User: The target is a winged helix DNA-binding domain-containing protein from Mycosphaerellaceae, possibly just one domain of it.

Target: MSAASTNAQRLGIAQSTLQSANSTLTPRPTSSGIPATLQPLPPQHQVPHDPIIDIIPHPRLRFNVLRAIAAQQIDAAAISRDLRASGAMENLQGQWQRGGLVVWSSPEQLASWELSAAFVLKWSFLLQGCEDFLQATNAWRSRRGERLFPQSINSTR

Starting minibinder: SSKKIRKKNLKQNANFIKEYFDSNESKISLSDLADILFAAKDVFESEKELKDFMKKLEKKYPDEVKYIKKKFFKN

Backbone model:
């Protein structure tokens, strides 16, 4: 079962809805049983969006993306495509492509996730306040001896 | 305005890519360089700014950039 499907089940999102490009998350009477990393934010109930956003275990990133979509600062279709890009890509004759977000273990835990280089370099302005996600990402990259991302997204203003 | 914020966001991204490339923590891999090249095409607003950054990459890593362009941009 994919990470997205597992987190969708925790949020009460049907698998058919998860395949939808545009919906709002249905409010639930209680959030018991939903991990803190997945607790829905008000914009998820108010702004039509790709439900792939709802399953990211990082409230600040979900907020930043939804705010940017609502303010027409980003192309909603473009970020949906990039978020849905699998981290596990087949080698295409020497091509090394890792897209979207990668999940190594328990999908509700932020430490299990890694932002792909393709995502970070294209969408870094959305990572304002997401230094912990960059730290989790750099921990995985450090294990592979890969170049680490700068942590100061907004220090330059 | 929305347009002003979008330009600021793209400039922030471009600066982040430059900072990531200029990091002297380790030698850049082919994978990292390819990720930079693919992202730069989407993020740099100015054709001049993109061209200048590409010249910088080609000066520092001429064989690697040539290889990546042949493998990933002609396919």
């Amino acid at each position: 079962m994919s990470a997205a499907s597992t987190n969708a089940q925790r949020l009460g999102i049907a698998q058919s809805t998860l395949q939808s490009a545009n919906s709002t998350l249905t409010p639930r009477p209680t959030s018991s049983g939903i991990p803190a990393t997945l607790q829905p934010l008000p914009p998820q109930h108010q702004v039509p969006h790709d439900p792939i956003i709802d399953i990211i275990p990082h409230p600040r990133l979900r907020f930043n993306v939804l705010r940017a979509i609502a303010a027409q600062q980003i192309d909603a279709a473009a970020i949906s495509r990039d978020l849905r890009a699998s981290g596990a890509m087949e080698n295409l004759q020497g091509q090394w492509q890792r897209g979207g977000l990668v999940v190594w273990s328990s999908p509700e835990q932020l430490a299990s996730w890694e932002l792909s280089a393709a995502f970070v370099l294209k969408w870094s302005f959305l990572l304002q306040g997401c230094e912990d996600f960059l730290q989790a990402t750099n921990a995985w990259r450090s294990r592979r001896g890969e170049r680490l991302f700068p942590q100061s997204i907004n220090s330059t203003r | 305005s929305s347009k002003k914020i979008r330009k600021k966001n793209l400039k922030q991204n471009a600066n982040f890519i430059k900072e990531y490339f200029d990091s002297n923590e380790s030698k850049i891999s082919l994978s990292d360089l390819a990720d930079i090249l693919f992202a730069a095409k989407d993020v740099f607003e100015s054709e001049k700014e993109l061209k200048d950054f590409m010249k910088k990459l080609e000066k520092k890593y001429p064989d690697e950039v040539k290889y990546i362009k042949k493998k990933f941009f002609k396919n």

Where is the site?

Expert: Binder helix 1 runs from target A71–Q73 past V120–F125 to R147–I153, while helix 2 lies near target W96 and R141. All structures and binding effects here are model predictions, with no experiment behind them. Each mutant is compared with the parent sequence, the best binder so far.

User: What does R6→H do in helix 1?

Expert: It is predicted to be very harmful. Arginine hydrogen-bonds to the backbone of target Q72 and rests against Q73. Histidine keeps neither contact, perhaps because it is too short.

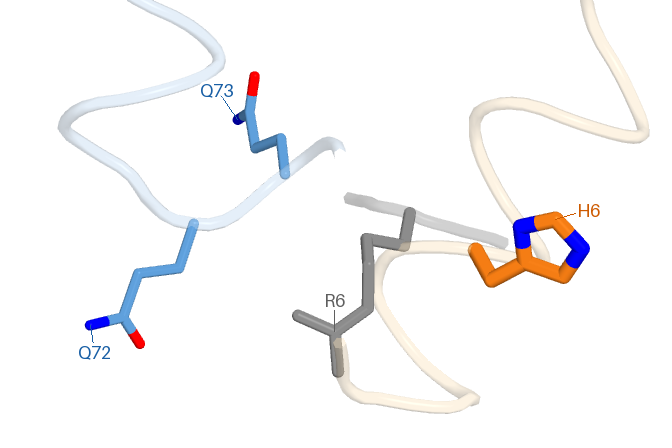
R6→H near target Q72 and Q73, with the old side chain gray, the new one orange and target residues blue. Each close-up shows one of several predicted models, with close polar atoms joined by dashes; some don't hold up in repeat predictions, and the text doesn't count them.

User: And R6→K/N9→Q?

Expert: Predicted affinity decreases. Lysine keeps the charge but lets go of target Q72 and Q73, while glutamine still meets target F125, as asparagine does. Either swap could be responsible.

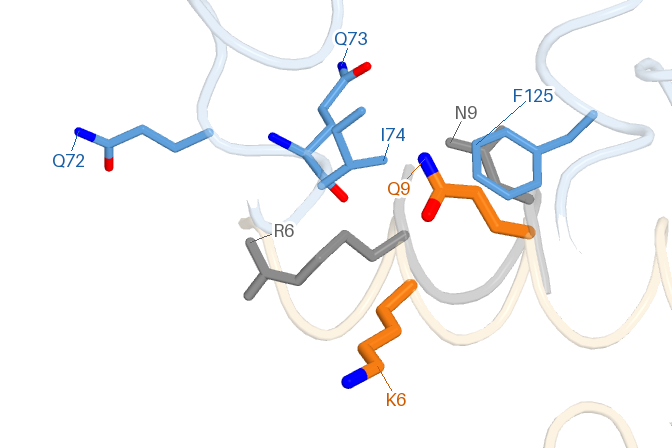
R6→K/N9→Q with target Q72, Q73 and F125.

User: What about N9→M/E25→R?

Expert: The predicted effect is strongly negative. Methionine adds target Q73 to the F125 contact, but binder Q12 loses F125. In the binder's loop, arginine gives up glutamate's faint contact with target L148. The added positive charge may be unwelcome near target R147, though the swaps cannot be separated.

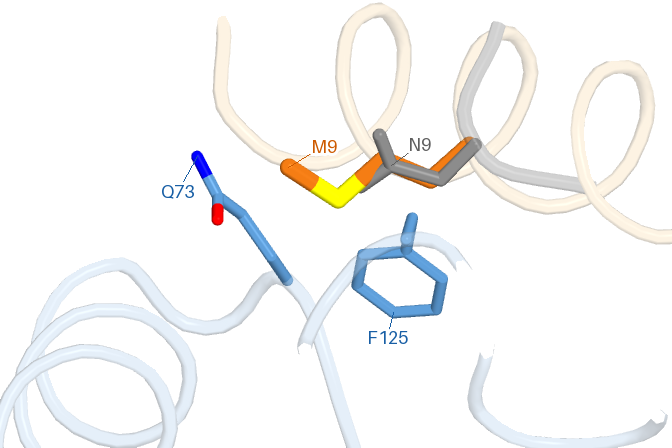
N9→M beside target Q73 and F125.

User: How does S26→A/F72→Y fare?

Expert: It is expected to be a weaker binder. Alanine keeps the loop's backbone hydrogen bond to target R147. In helix 4, the ring moves from target G94 and Q95 to E90 and W96. Neither observation clearly explains the decline.

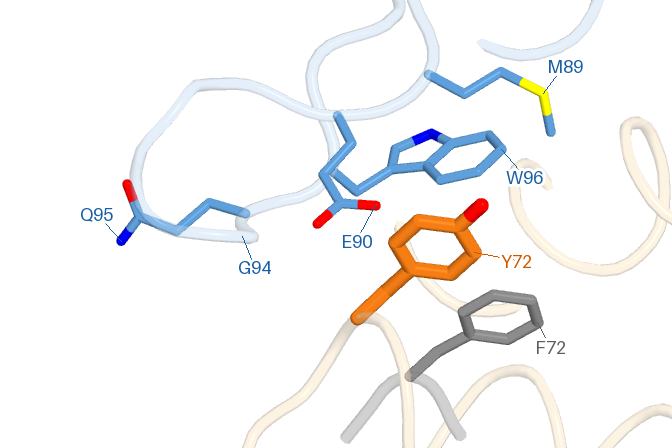
F72→Y among target E90, G94, Q95 and W96.

User: What happens with N13→F?

Expert: It is predicted to diminish binding sharply. Binder N13 hydrogen-bonds to the backbone of target L121, K122, S124 and F125, and to the S124 side chain. With phenylalanine, no reliable binding arrangement emerges. The ring cannot make those bonds and is probably too bulky for this polar niche.

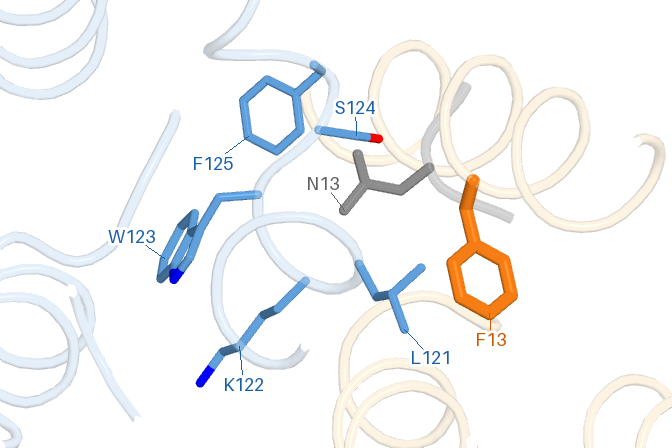
N13→F overlaid on the parent's pose, beside target L121, K122, S124 and F125.

User: And Q12→F/E25→W?

Expert: Predicted affinity decreases greatly. Phenylalanine extends glutamine's contact with target F125 to S124 and I153–S155, and tryptophan settles against target R147. However, binder N13 loses its packing against target S124, and binder E19 leaves P150. The large rings may be nudging helix 1 out of place.

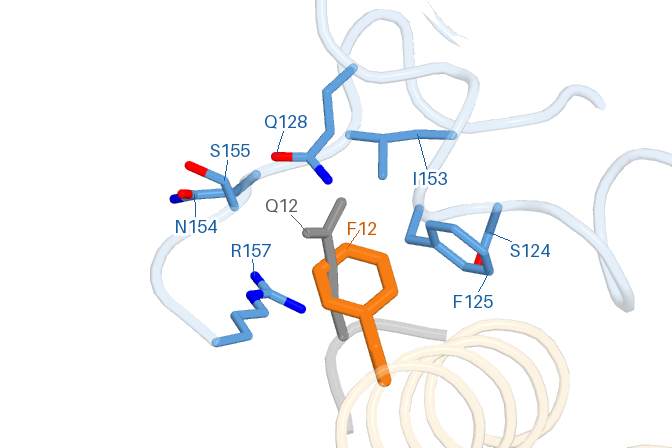
Q12→F with target S124, F125 and I153–S155.

User: What about Q12→I alone?

Expert: This is predicted to be helpful. Isoleucine keeps target F125 and adds S155, while binder D35 gains a hydrogen bond to target W96. A compact hydrophobic side chain plausibly suits the aromatic face of F125 better than an amide. This mutant becomes the parent sequence.

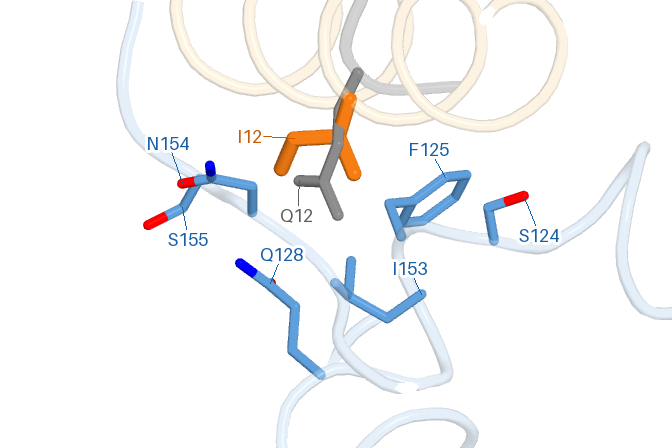
Q12→I beside target F125 and S155.

User: What does N9→H/F16→W do?

Expert: The mutant is expected to be a much weaker binder. Binder F16 fills a largely hydrophobic patch formed by target V120, L121, S124, F149, P150 and I153. Tryptophan loses L121, possibly because it fits less snugly. Histidine retains target F125 and adds Q73, but may share the blame.

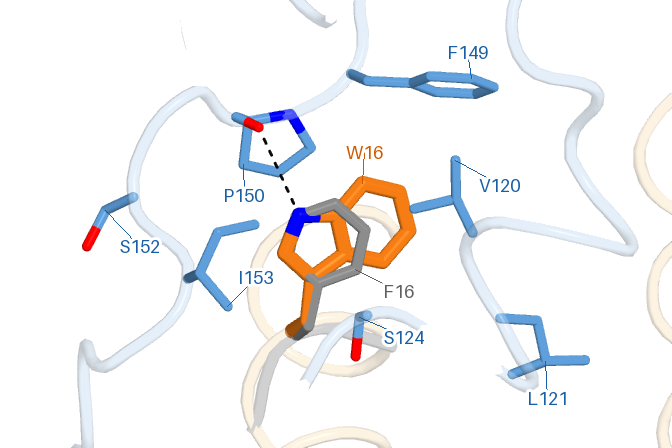
F16→W against target V120, L121, F149, P150 and I153.

User: And A34→K, in helix 2?

Expert: It is predicted to be harmless, with no real gain. Lysine lies against target W96 just as alanine does, so its length and charge seem to add little. The parent sequence stays.

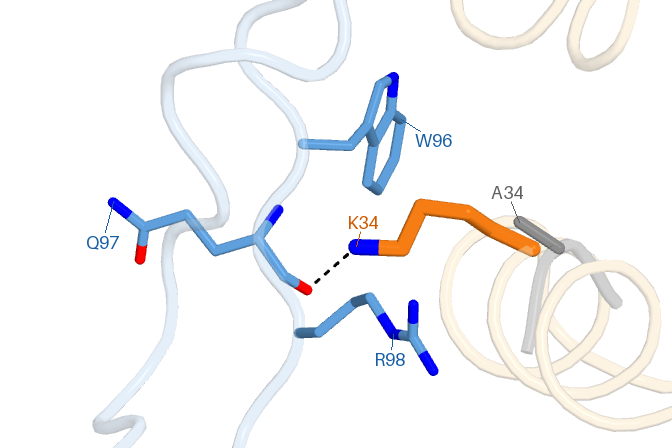
A34→K next to target W96 and R98.

User: How about S26→K/L37→M?

Expert: The pair is predicted to boost binding. Lysine keeps the backbone hydrogen bond to target R147 but drops serine's other bond to it. Position 37, in helix 2, has no lasting target contact with either residue. The contacts leave the gain unexplained, and both swaps enter the parent sequence.

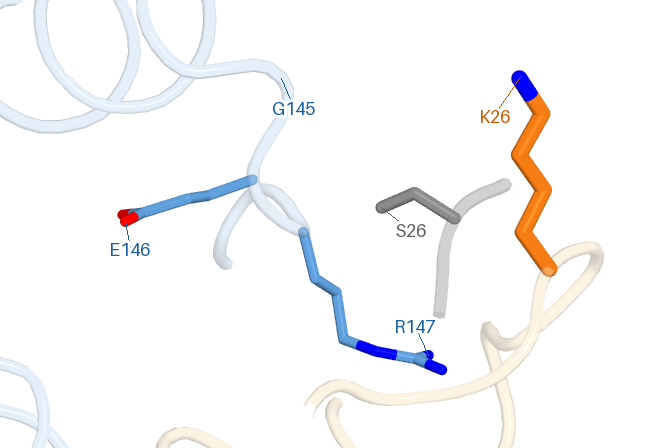
S26→K beside target E146 and R147.

User: What comes of F16→Q/L30→D?

Expert: It is predicted to be highly harmful. Glutamine trades the ring's broad hydrophobic contact for a hydrogen bond to target S124, and the binder repositions, with its I12 leaving target F125. Position 30 stays off the interface, though aspartate could unsettle helix 2. Uncovering the hydrophobic patch is a likely cost, but is not tested alone.

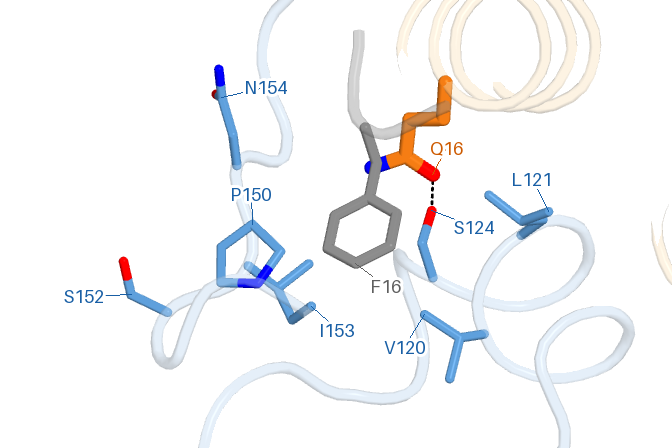
F16→Q with target V120, L121, S124, P150 and I153.

User: And I5→Q/F21→E?

Expert: Predicted affinity is essentially unchanged. Glutamine leans on target Q73 as isoleucine does, and position 21 only grazes target R147 either way. These helix 1 positions appear to tolerate polar residues. Neither swap is kept.

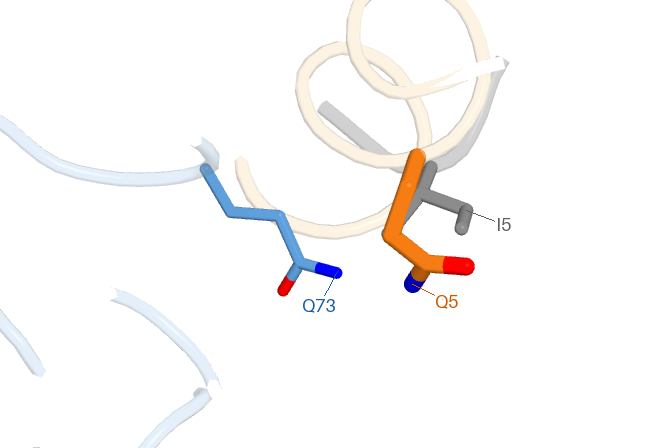
I5→Q beside target Q73.

User: What about Y20→M/K71→R?

Expert: The predicted effect is negative. Methionine keeps target R147 and F149, but loses tyrosine's contacts with L121, L148 and P150 and its hydrogen bond to R141. In helix 4, arginine leaves target Q93 and merely brushes G94. A flexible chain may cover less surface than the ring at position 20, although either swap could contribute.

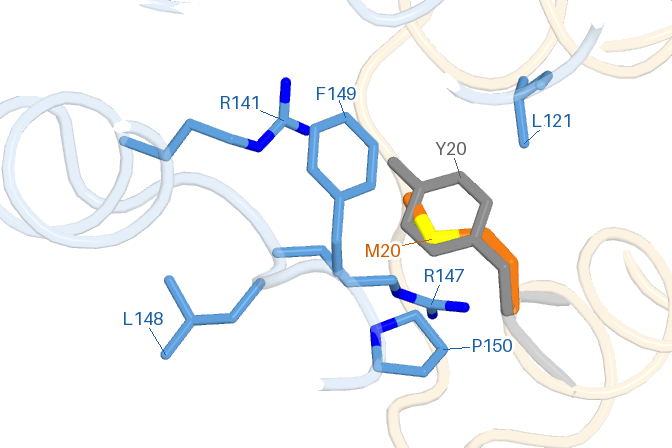
Y20→M with target L121, R141 and R147–P150.

User: How does N9→H/I12→K do?

Expert: It is predicted to diminish binding substantially. Histidine stays against target F125, but lysine loses isoleucine's hold on F125 and S155. The binder sits differently, and its F16 loses target F149. Charge may suit position 12 poorly, though N9→H is common to this mutant and an earlier large decline.

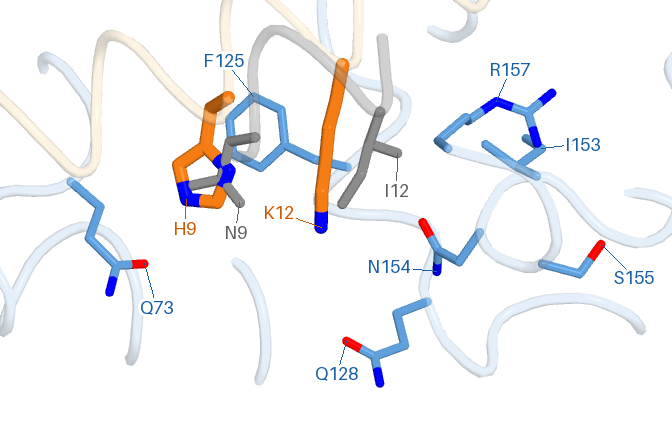
N9→H/I12→K near target Q73, F125 and S155.

User: And R6→K/L30→I?

Expert: The predicted effect is neutral. Lysine keeps target Q73 without arginine's hydrogen bond to Q72, and position 30 remains off the interface. That bond therefore seems dispensable, which casts suspicion on N9→Q in the earlier pairing, albeit in a different parent. Nothing carries forward.

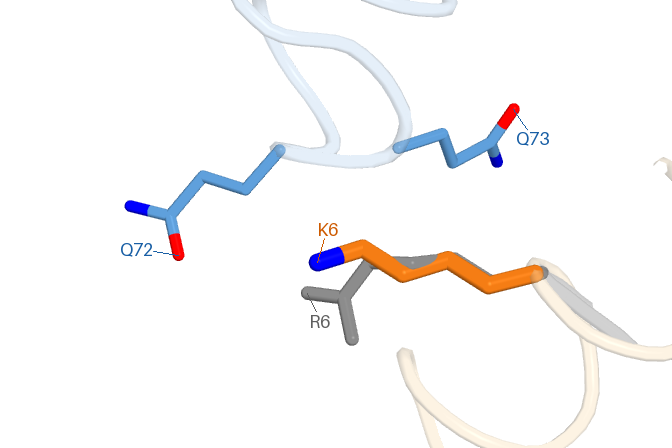
R6→K near target Q72 and Q73.

User: What does N13→S/Y20→F do?

Expert: Predicted affinity increases. Serine preserves asparagine's hydrogen bonds to target S124 and the backbone of K122, S124 and F125. Phenylalanine keeps tyrosine's contacts with target L121 and R147–P150, giving up only the bond to R141. Binder V43 also reaches target K122. Smaller side chains with much the same contacts may let the binder sit closer, but neither swap can be credited alone. Both join the parent sequence.

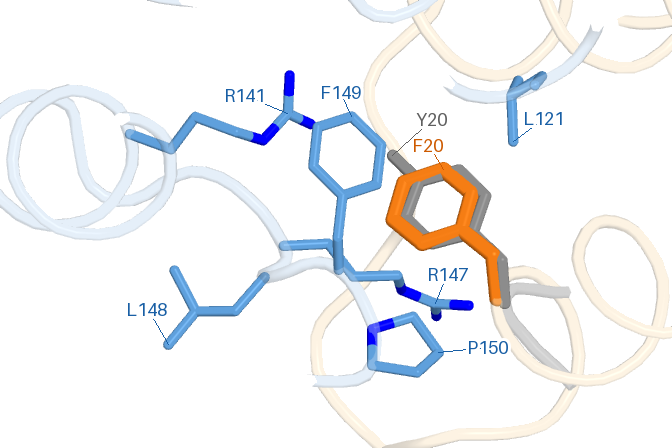
Y20→F with target L121, R141 and R147–P150.

User: What about F72→Y by itself?

Expert: It is predicted to be harmless. The ring leaves target Q95 and W96 and only skims E90, so its placement apparently matters little. This hints that S26→A drove the earlier decline, although the parent differs. The swap is not kept.

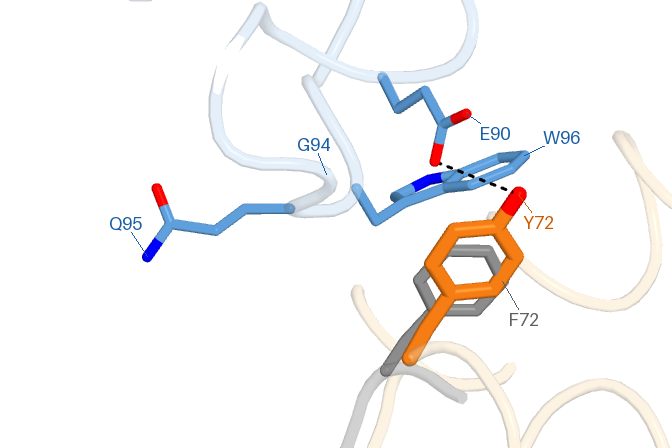
F72→Y near target E90, Q95 and W96.

User: And S2→Y/N15→D?

Expert: The mutant is expected to bind about as well as the parent sequence, which stays. Tyrosine replaces serine's hydrogen bonds to the backbone of target A71 and Q72 with glancing contacts at A71 and Q73. Aspartate, further along helix 1, comes just within reach of target R157. Both positions seem peripheral.

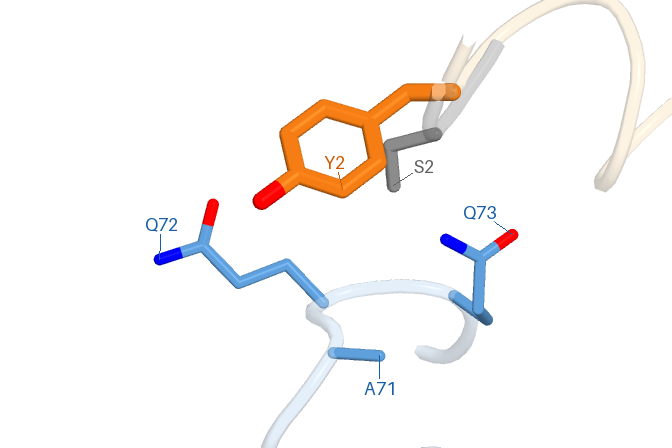
S2→Y near target A71, Q72 and Q73.

User: How about D42→Y/F72→Y?

Expert: Predicted affinity hardly changes. Position 42, in helix 2, loses its salt bridges to target R98 and K122 but still rests against K122. Position 72 keeps target W96 and drops Q95. The bridges may be worth little, or the ring may compensate. Neither swap is adopted.

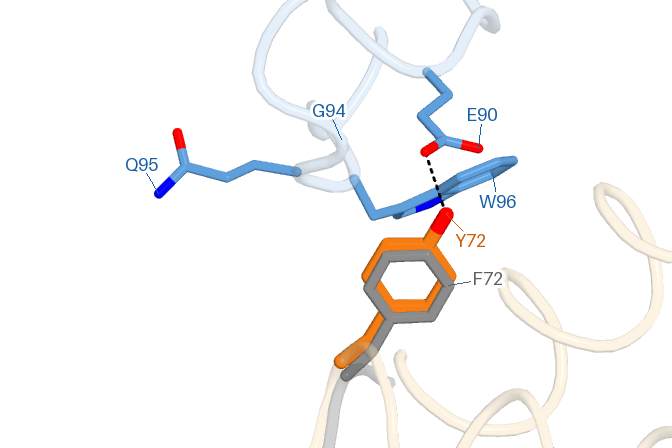
F72→Y beside target Q95 and W96.

User: Which design comes out best overall?

Expert: The one carrying Q12→I/N13→S/Y20→F/S26→K/L37→M. It is expected to be a much stronger binder than the starting design, and its interface is modelled with confidence.

Final sequence: SSKKIRKKNLKISANFIKEFFDSNEKKISLSDLADIMFAAKDVFESEKELKDFMKKLEKKYPDEVKYIKKKFFKN

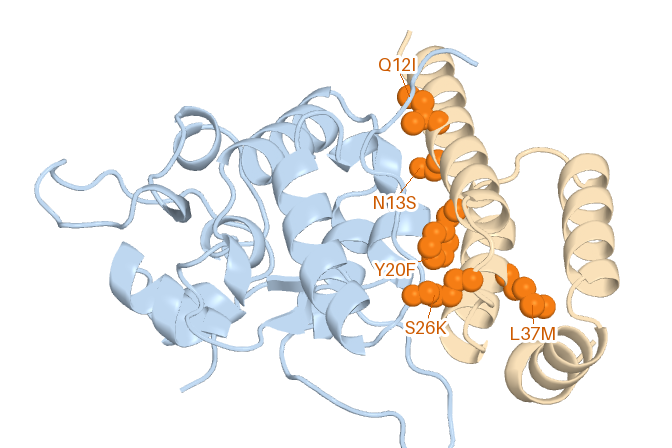
The final complex, with the target pale blue, the binder pale orange and the changed side chains as orange spheres.

User: So what does this target want from a binder?

Expert: The predictions favor an interface centered on binder helix 1. They point to a compact hydrophobe such as isoleucine at position 12, against target F125, and a small hydrogen-bonding residue at 13, facing the target backbone around S124. Phenylalanine suits both 16 and 20, covering target L121, F149 and P150. The binder's loop holds target R147 through its backbone, and K26 is favored together with M37. Position 6 accepts long, basic arginine or lysine.

Helix 2 adds contacts with target W96, L121, K122 and R141, while binder positions 2, 5, 15, 21, 34, 42 and 72 tolerate the swaps tried.

The clearest things to avoid are histidine at 6 and a bulky ring at 13. On evidence from paired swaps only, the predictions also disfavor phenylalanine or lysine at 12, tryptophan or glutamine at 16, methionine at 20, and replacing binder N9 or E25.